Designing an antibody against ribosomal protein bL21

The target is large ribosomal subunit protein bL21 from the Terrabacteria group: MFAIIETGGKQILVKEGQTIFIEKIEGQEGSTVKFDKVLLVGEKIGKPYLEKAYVEGVIQKQGKSKKIIVYRHNAKSTHKRKLGHRQPYTRVEVKKIVG

The starting antibody Fv, numbered sequentially along each chain, is: VH: QVQLQQSGAELVRPGTSVKVSCKASGYSSKVSMIQWIKQRPGQGLEWIGVIVLLYGIGDYNANFKGKATLTADKSSSIVYMQLSSLTSDDSAVYFCARLTDTEDYYNDYWGQGTTLTVSS VL: DVVMTQTPLSLPVSLGDQASISCSSSQSLLTYSGNNNFHWYLQKPGQSPKLLIYKVSNRASGVPDRFSGSGSGTYFTLKISRVEAEDLGVYFCSQNTKQPETFGGGTKLEIK

Computed backbone of the complex, before any changes:
Amino acid sequence: MFAIIETGGKQILVKEGQTIFIEKIEGQEGSTVKFDKVLLVGEKIGKPYLEKAYVEGVIQKQGKSKKIIVYRHNAKSTHKRKLGHRQPYTRVEVKKIVG
Amino acid sequence: QVQLQQSGAELVRPGTSVKVSCKASGYSSKVSMIQWIKQRPGQGLEWIGVIVLLYGIGDYNANFKGKATLTADKSSSIVYMQLSSLTSDDSAVYFCARLTDTEDYYNDYWGQGTTLTVSS
Amino acid sequence: DVVMTQTPLSLPVSLGDQASISCSSSQSLLTYSGNNNFHWYLQKPGQSPKLLIYKVSNRASGVPDRFSGSGSGTYFTLKISRVEAEDLGVYFCSQNTKQPETFGGGTKLEIK
């Protein structure tokens, strides 16, 4: 069974046992989190959310991504501009999908 | 019966981009998960990524992030794969396949394949 | 990534022979729900891969009963009791327990 959840303003496809990297959420490593903004479980489609559906996971790590290059469009220049940025993230193992 | 019809063979130059299509037809699924799989001559099969047709939401093999972009047009039941910055390593047959939406996670229907040749 | 190691690479046979193909995984393929998401595909010459056996031992629709799959955890086997000409091609094992989905290198079943 798979689901689509919404977290950090993004929609993410998940299945049980999957490790996902999401926008940082609060919680200690090892704690359980619940995702209740569920757009889809199996063949069930939310409008926009399935009221009784949720996904449970365990926070594995709170971290920051490696440095990325952010492309910035300048109307006056044809040269690309590089900006360094490290995005905070939470690594979660999906334990249970309830739909 | 579900059928996956892919776009025709492509001969392209290095450094360009190409967009391959996969049209799902048949008895229908409310939700279709379409995967893309690469097969180079003498090489095995390599998973590129998956997209949910209804939402246009998917996930990618890390090896193909930045190389492949999956999009969907749900009104026409077409999935697209764009490959960018093409090199000779991108020359392969590319398959779309339907991933089951049950807990079994196998590819039950495959497209006919699209041959991409990247040559100077 | 889960590495799928398939043996043999090539399997020459005479028609009517038994054939056996092995596939091992670098990690257990059991899910929390107790499933092994391990599958076999057959790619005949000039064709796409087609599902042969899903979840270790279940034959796909239209697959004759001379095909059987077995195994658990990290070691899996496909057997063909009597090879026919229509069975020739390349066999791939796959796993989809852990992302990315990964495939074995293939076994070419061919006439010697």

All structures here are computed, so every effect on binding is a prediction rather than a measurement.

The first trial pairs heavy-chain Y55F with light-chain T97S, and the calculation favors the result. Tyr55, in CDR-H2, lies against the target's Ile4, Leu39 and Leu40 and hydrogen-bonds to the Leu39 backbone. Phenylalanine gives up that bond but keeps all three hydrophobic neighbors, which suggests that the ring matters more than its hydroxyl. Position 97 only grazes the target before and after, while light-chain Tyr32 gains a backbone hydrogen bond to target Glu16. Neither mutation can take sole credit, and both go into the current lead.

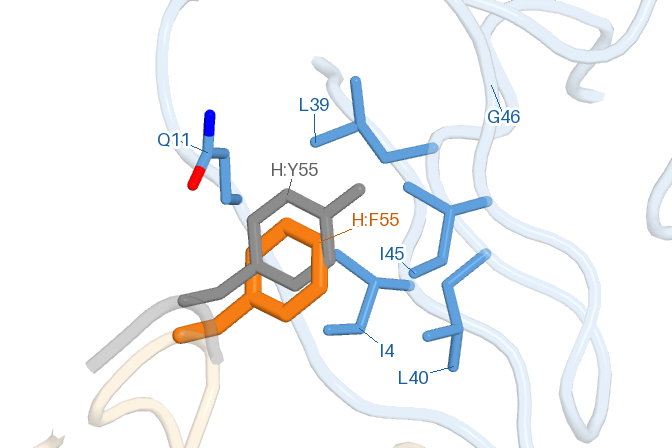
Heavy-chain Y55F beside target Ile4, Leu39 and Leu40, with the old side chain in gray, the new one in orange and target residues in blue. Dashes in these pictures mark polar contacts in a single prediction; the text follows the consensus of the predictions, so the two can differ.

Heavy-chain F55H and I57M together rank far lower. In the current lead, Phe55 covers the hydrophobic patch and Ile57 touches the target's Ile4 and Gln11. The mutant cannot be placed on the target with confidence, so there are no new contacts to compare.

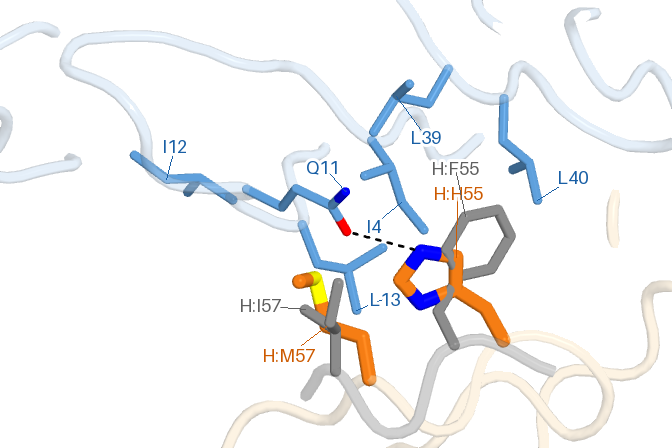
Heavy-chain F55H and I57M near target Ile4, Gln11, Leu39 and Leu40.

On its own, heavy-chain F55H is strongly disfavored too, again without a reliable model of the complex. Histidine is therefore enough to cause a large drop. Its smaller, more polar ring is probably a poor match for the target's Ile4, Leu39 and Leu40, whose side chains offer its nitrogens no hydrogen-bond partners.

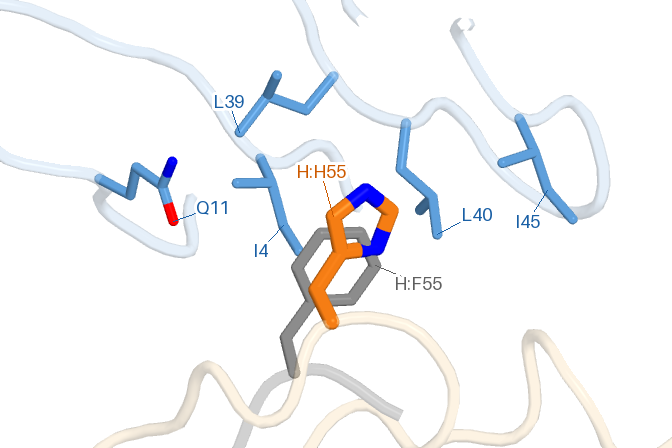
Heavy-chain F55H with target Ile4, Leu39 and Leu40.

The next trial combines heavy-chain D59W and Y105F and is expected to reduce affinity. Asp59 hydrogen-bonds to target Gln18. Tryptophan keeps a bond there, adds one to the Leu13 backbone and spreads across Leu13, Val14 and Lys15. In CDR-H3, Phe105 loses the tyrosine's bond to the backbone of target Met1 but stays against Met1 and Phe2 and reaches Lys15. Elsewhere, heavy-chain Val52 loses target Ile4 and heavy-chain Leu99 loses target Phe2. The bulky tryptophan may win its contacts at the expense of the surrounding fit.

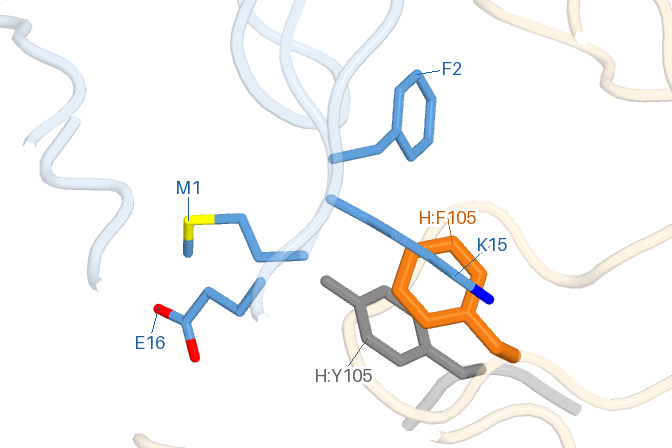
Heavy-chain Y105F near target Met1, Phe2 and Lys15.

With heavy-chain D101H and Y105W, the ranking is essentially unchanged. Asp101 sits near the like-charged target Glu43, and histidine removes that pairing while touching Gly42 and Glu43. Trp105 gives up the bond to the target's Met1 backbone and extends from Met1 and Phe2 to Lys15 and Glu16. Gains and losses may cancel, and neither mutation is kept.

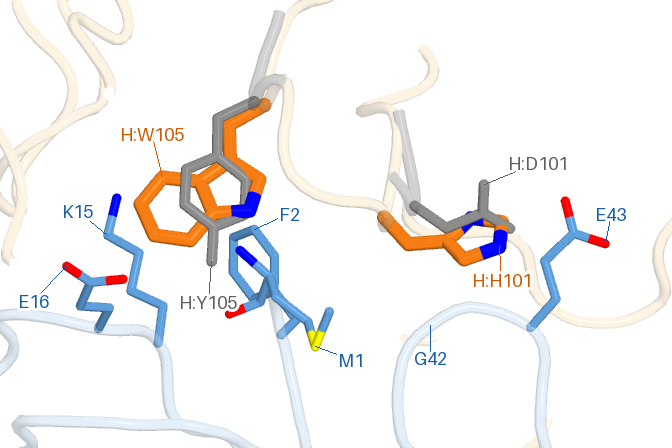
Heavy-chain D101H and Y105W with target Met1, Phe2, Gly42 and Glu43.

Heavy-chain L54P ranks level with the current lead. Leu54 rests on target Ile45, whereas proline makes no lasting contact. Neighboring Phe55 picks up Ile45, which may compensate, although heavy-chain Val52 slips off target Ile4. Leucine stays, but it appears dispensable.

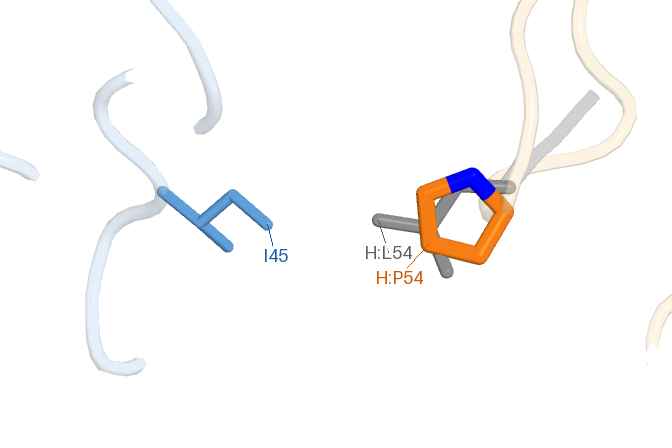
Heavy-chain L54P next to target Ile45.

Introducing heavy-chain M33K and I57Q is expected to reduce affinity sharply. Met33, in CDR-H1, lies against the target's Phe2 and Leu13. Lysine keeps Phe2 and hydrogen-bonds to the Gly42 backbone, while Gln57 leaves target Ile4 and bonds to the Gln11 backbone. The new bonds do not rescue the design. One plausible cost is burying a charge beside Phe2, though the trial does not separate the two mutations.

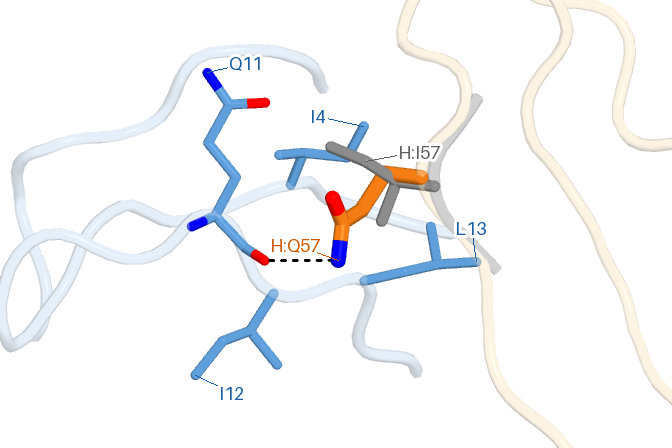
Heavy-chain I57Q near target Ile4 and Gln11.

The calculation disfavors heavy-chain V31Q with E103V. Val31 touches the target's Leu40 and Ile45, while glutamine keeps Ile45 and trades Leu40 for Glu43. At position 103, the shorter valine only brushes target Met1, which glutamate lay against. Both mutations thin out contact with hydrophobic residues, and either could account for the decline.

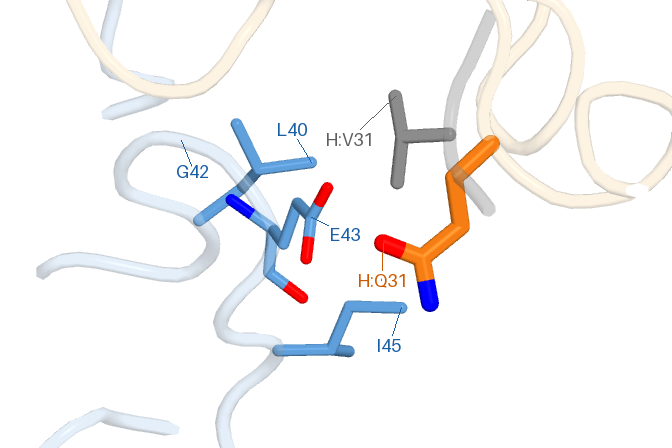
Heavy-chain V31Q among target Leu40, Glu43 and Ile45.

Heavy-chain F55L ranks lower. Of the phenylalanine's three target partners, leucine holds only Leu40, losing Ile4 and Leu39. New contacts from heavy-chain Ser29 and Val31 to target Glu43, and a bond from light-chain Gln99 to target Gln18, do not make up for it. Taken with histidine, this suggests that the patch needs a ring that is both broad and nonpolar.

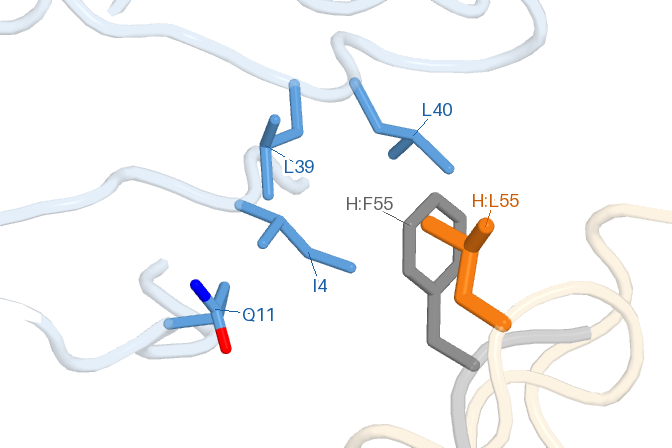
Heavy-chain F55L facing target Ile4, Leu39 and Leu40.

The single mutation heavy-chain D101N is expected to enhance affinity. Aspartate places a negative charge beside target Glu43. Asparagine is nearly the same size but neutral, and its amide can donate hydrogen bonds as well as accept them. It settles against the target's Phe2 and Gly42 and bonds to the backbone of both, while heavy-chain Val31 gains contact with Glu43. Replacing a repulsion with well-placed bonds is the likely benefit, and Asn101 joins the current lead.

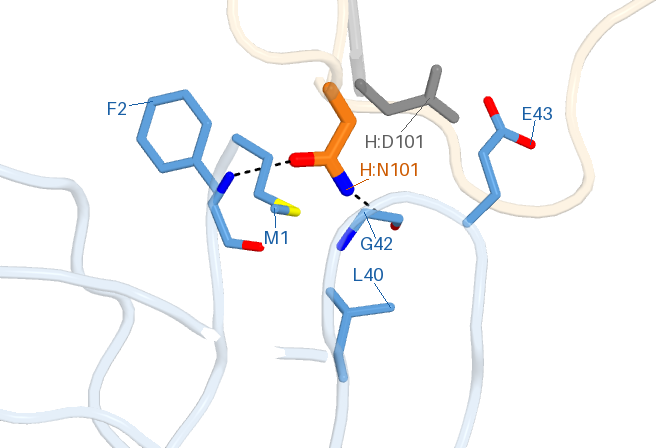
Heavy-chain D101N with target Phe2, Gly42 and Glu43.

Heavy-chain Y105F, this time with light-chain N37Y, ranks higher. Phe105 sheds the bond to the target's Met1 backbone but remains against Met1, Phe2 and Lys15. In CDR-L1, Tyr37 just reaches Met1, where asparagine had no steady partner. Around them, heavy-chain Val50 gains target Phe2, heavy-chain Thr102 gains target Glu43, and light-chain Gln99 bonds to target Lys15, although heavy-chain Met33 loses target Leu13. The benefit may come from this wider adjustment. Both mutations are carried forward. Since Y105F also appeared in a disfavored pair, its own contribution remains uncertain.

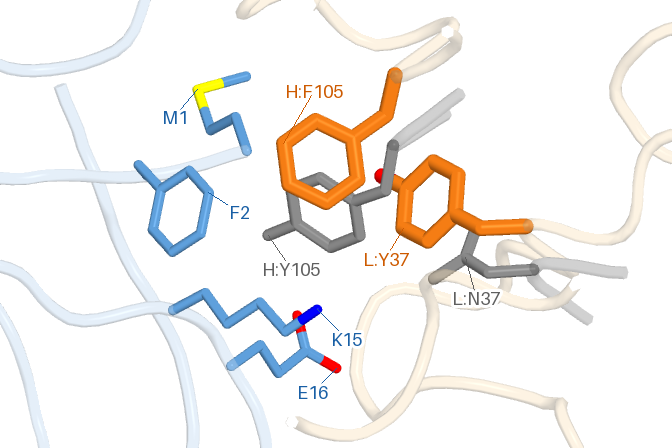
Heavy-chain Y105F and light-chain N37Y near target Met1, Phe2 and Lys15.

The combination of heavy-chain M33F and I57T is favored by the calculation. Met33 by now touches only target Phe2, whereas phenylalanine spans Phe2 and Leu40. Thr57 gives up target Ile4 and hydrogen-bonds to Gln11. Light-chain Gln99 also reaches Phe2, and heavy-chain Val31 leaves Glu43. An aromatic ring on hydrophobic surface and a hydroxyl beside an amide both make chemical sense, and the pair enters the current lead. Because Thr57 loses Ile4 just as Gln57 did, that loss alone is unlikely to explain the earlier drop.

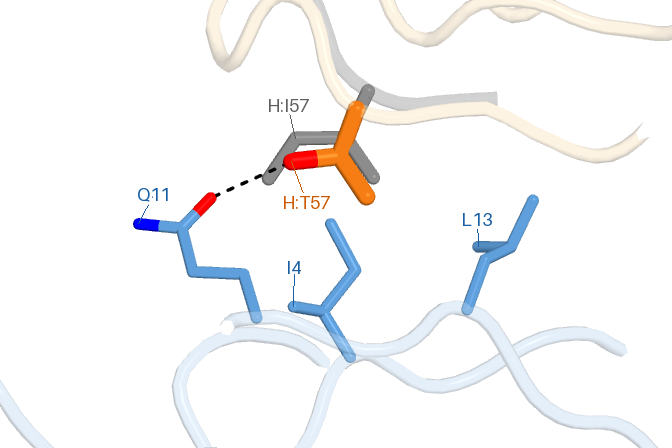
Heavy-chain I57T beside target Ile4 and Gln11.

Heavy-chain K30T with S32L leaves the ranking about where it was. Neither original CDR-H1 residue holds a steady contact with the target. Thr30 merely skims target Ile45 and Leu32 finds no partner, so the interface changes little and the pair is set aside.

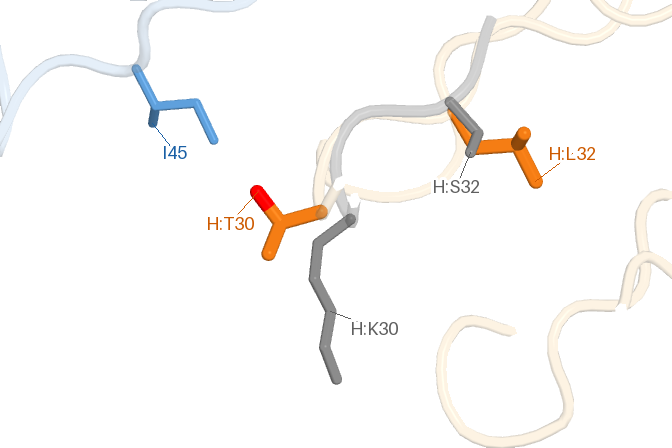
Heavy-chain K30T and S32L with target Ile45.

A large reduction in affinity is expected from heavy-chain N101S and T102L. Serine loses the asparagine's bonds to the target's Phe2 and Gly42 and only grazes Glu43. Position 102 trades its Glu43 contact for a backbone-to-backbone bond with target Met1. Heavy-chain Phe33 also loses target Leu40, and heavy-chain Val50 and light-chain Gln99 both lose target Phe2. Serine may be too short to anchor the loop, though the leucine could share the blame.

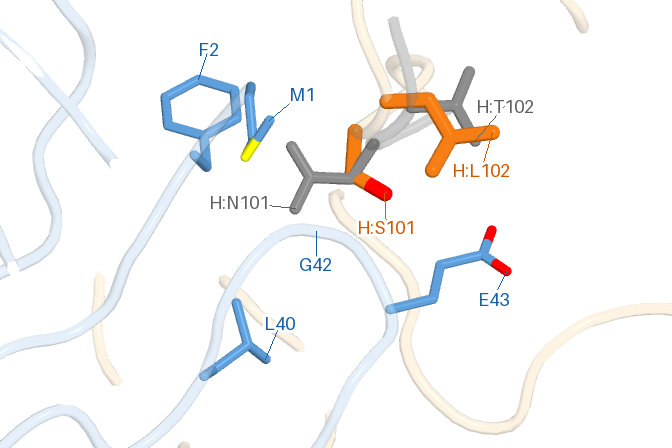
Heavy-chain N101S and T102L near target Met1, Phe2, Gly42 and Glu43.

Pairing heavy-chain K30T with light-chain L30V makes no appreciable difference to the calculation. Thr30 lightly brushes the target's Glu43 and Ile45, where lysine had no steady contact, and the light-chain position engages the target with neither side chain. Both seem peripheral, and the current lead stands.

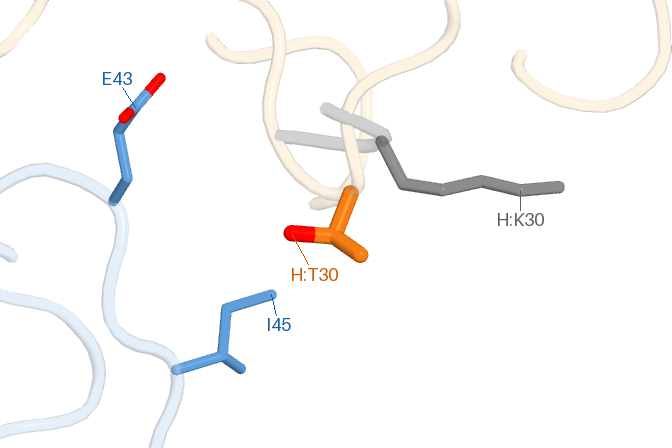
Heavy-chain K30T near target Glu43 and Ile45.

Heavy-chain N101Y ranks much lower. Tyrosine touches the target's Phe2, Gly42 and Glu43 and bonds to Phe2 through its own backbone, but the bond to Gly42 is gone. Heavy-chain Phe33 shifts from target Leu40 to Leu13, heavy-chain Val50 loses target Phe2, and light-chain Tyr32 loses its backbone bond to target Glu16. Being uncharged is apparently not enough at position 101, where the asparagine's size and bonding geometry seem to support the surrounding interface.

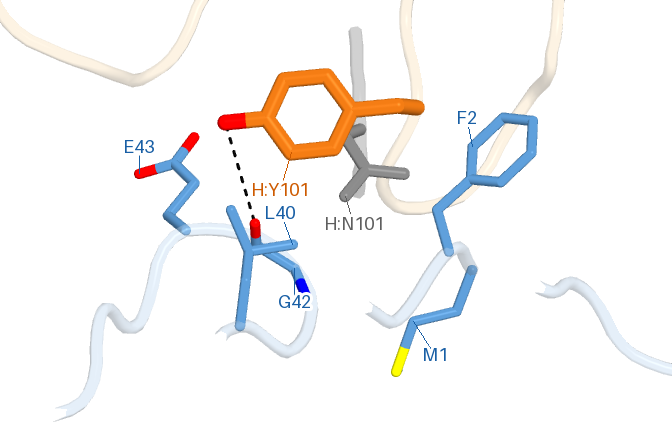
Heavy-chain N101Y with target Phe2, Leu40, Gly42 and Glu43.

Light-chain K98Y and Q99W, both in CDR-L3, are disfavored. Lys98 only skims target Lys15, and Tyr98 bonds to it through its backbone. Trp99 keeps the glutamine's contacts with target Phe2, Lys15 and Gln18 but loses its hydrogen bond to Lys15, while heavy-chain Val52 loses target Leu13. The added bulk may disturb the fit, and the current lead is retained.

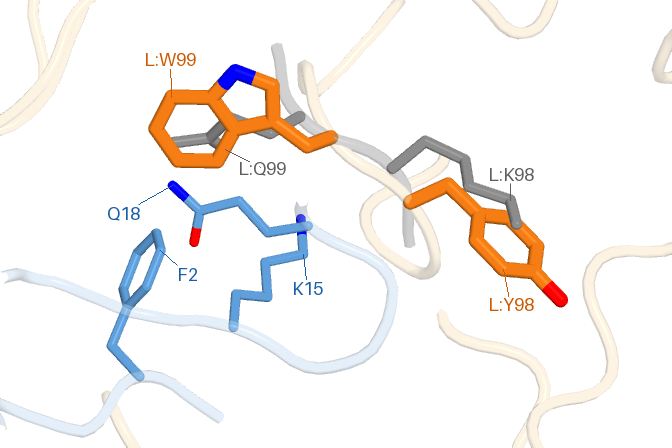
Light-chain K98Y and Q99W beside target Phe2, Lys15 and Gln18.

The best design overall carries heavy-chain M33F, Y55F, I57T, D101N and Y105F with light-chain N37Y and T97S. It ranks far higher than the start, and its interface is predicted with confidence.

Its sequence is: VH: QVQLQQSGAELVRPGTSVKVSCKASGYSSKVSFIQWIKQRPGQGLEWIGVIVLLFGTGDYNANFKGKATLTADKSSSIVYMQLSSLTSDDSAVYFCARLTNTEDFYNDYWGQGTTLTVSS VL: DVVMTQTPLSLPVSLGDQASISCSSSQSLLTYSGNNYFHWYLQKPGQSPKLLIYKVSNRASGVPDRFSGSGSGTYFTLKISRVEAEDLGVYFCSQNSKQPETFGGGTKLEIK

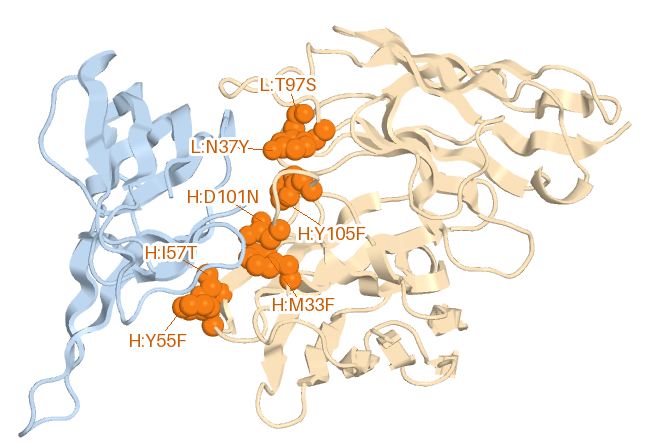
The whole final complex, with the target in pale blue, the antibody in pale orange and side chains that differ from the start as orange spheres.

Against bL21, the predictions favor a hydrophobic core with carefully placed polar contacts around it. The clearest preferences, backed by single mutations, are in the heavy chain: a broad nonpolar ring at 55, over the target's Ile4, Leu39 and Leu40, and asparagine at 101, bonding to the backbone of Phe2 and Gly42 without repelling Glu43. Heavy-chain Phe33, Val50, Leu99 and Phe105 surround target Phe2, while heavy-chain Val31 and Val52 cover target Leu40, Ile45, Ile4 and Leu13.

On the polar side, the favored design bonds heavy-chain Thr57 and Asp59 to target Gln11 and Gln18. Light-chain Asn96 and Gln99 hold target Lys15, and light-chain Tyr32 and Ser33 hold target Glu16. Heavy-chain positions 30, 32 and 54 and light-chain position 30 appear tolerant of the changes tried.

The predictions argue against histidine or leucine at heavy-chain 55, and against aspartate or tyrosine at 101. Evidence from paired mutations also cautions against lysine at heavy-chain 33, glutamine at 31, serine at 101, and tryptophan at heavy-chain 59 or light-chain 99. Extra contacts tend to be favored only when the fit around the target's Phe2 and its hydrophobic patch survives them.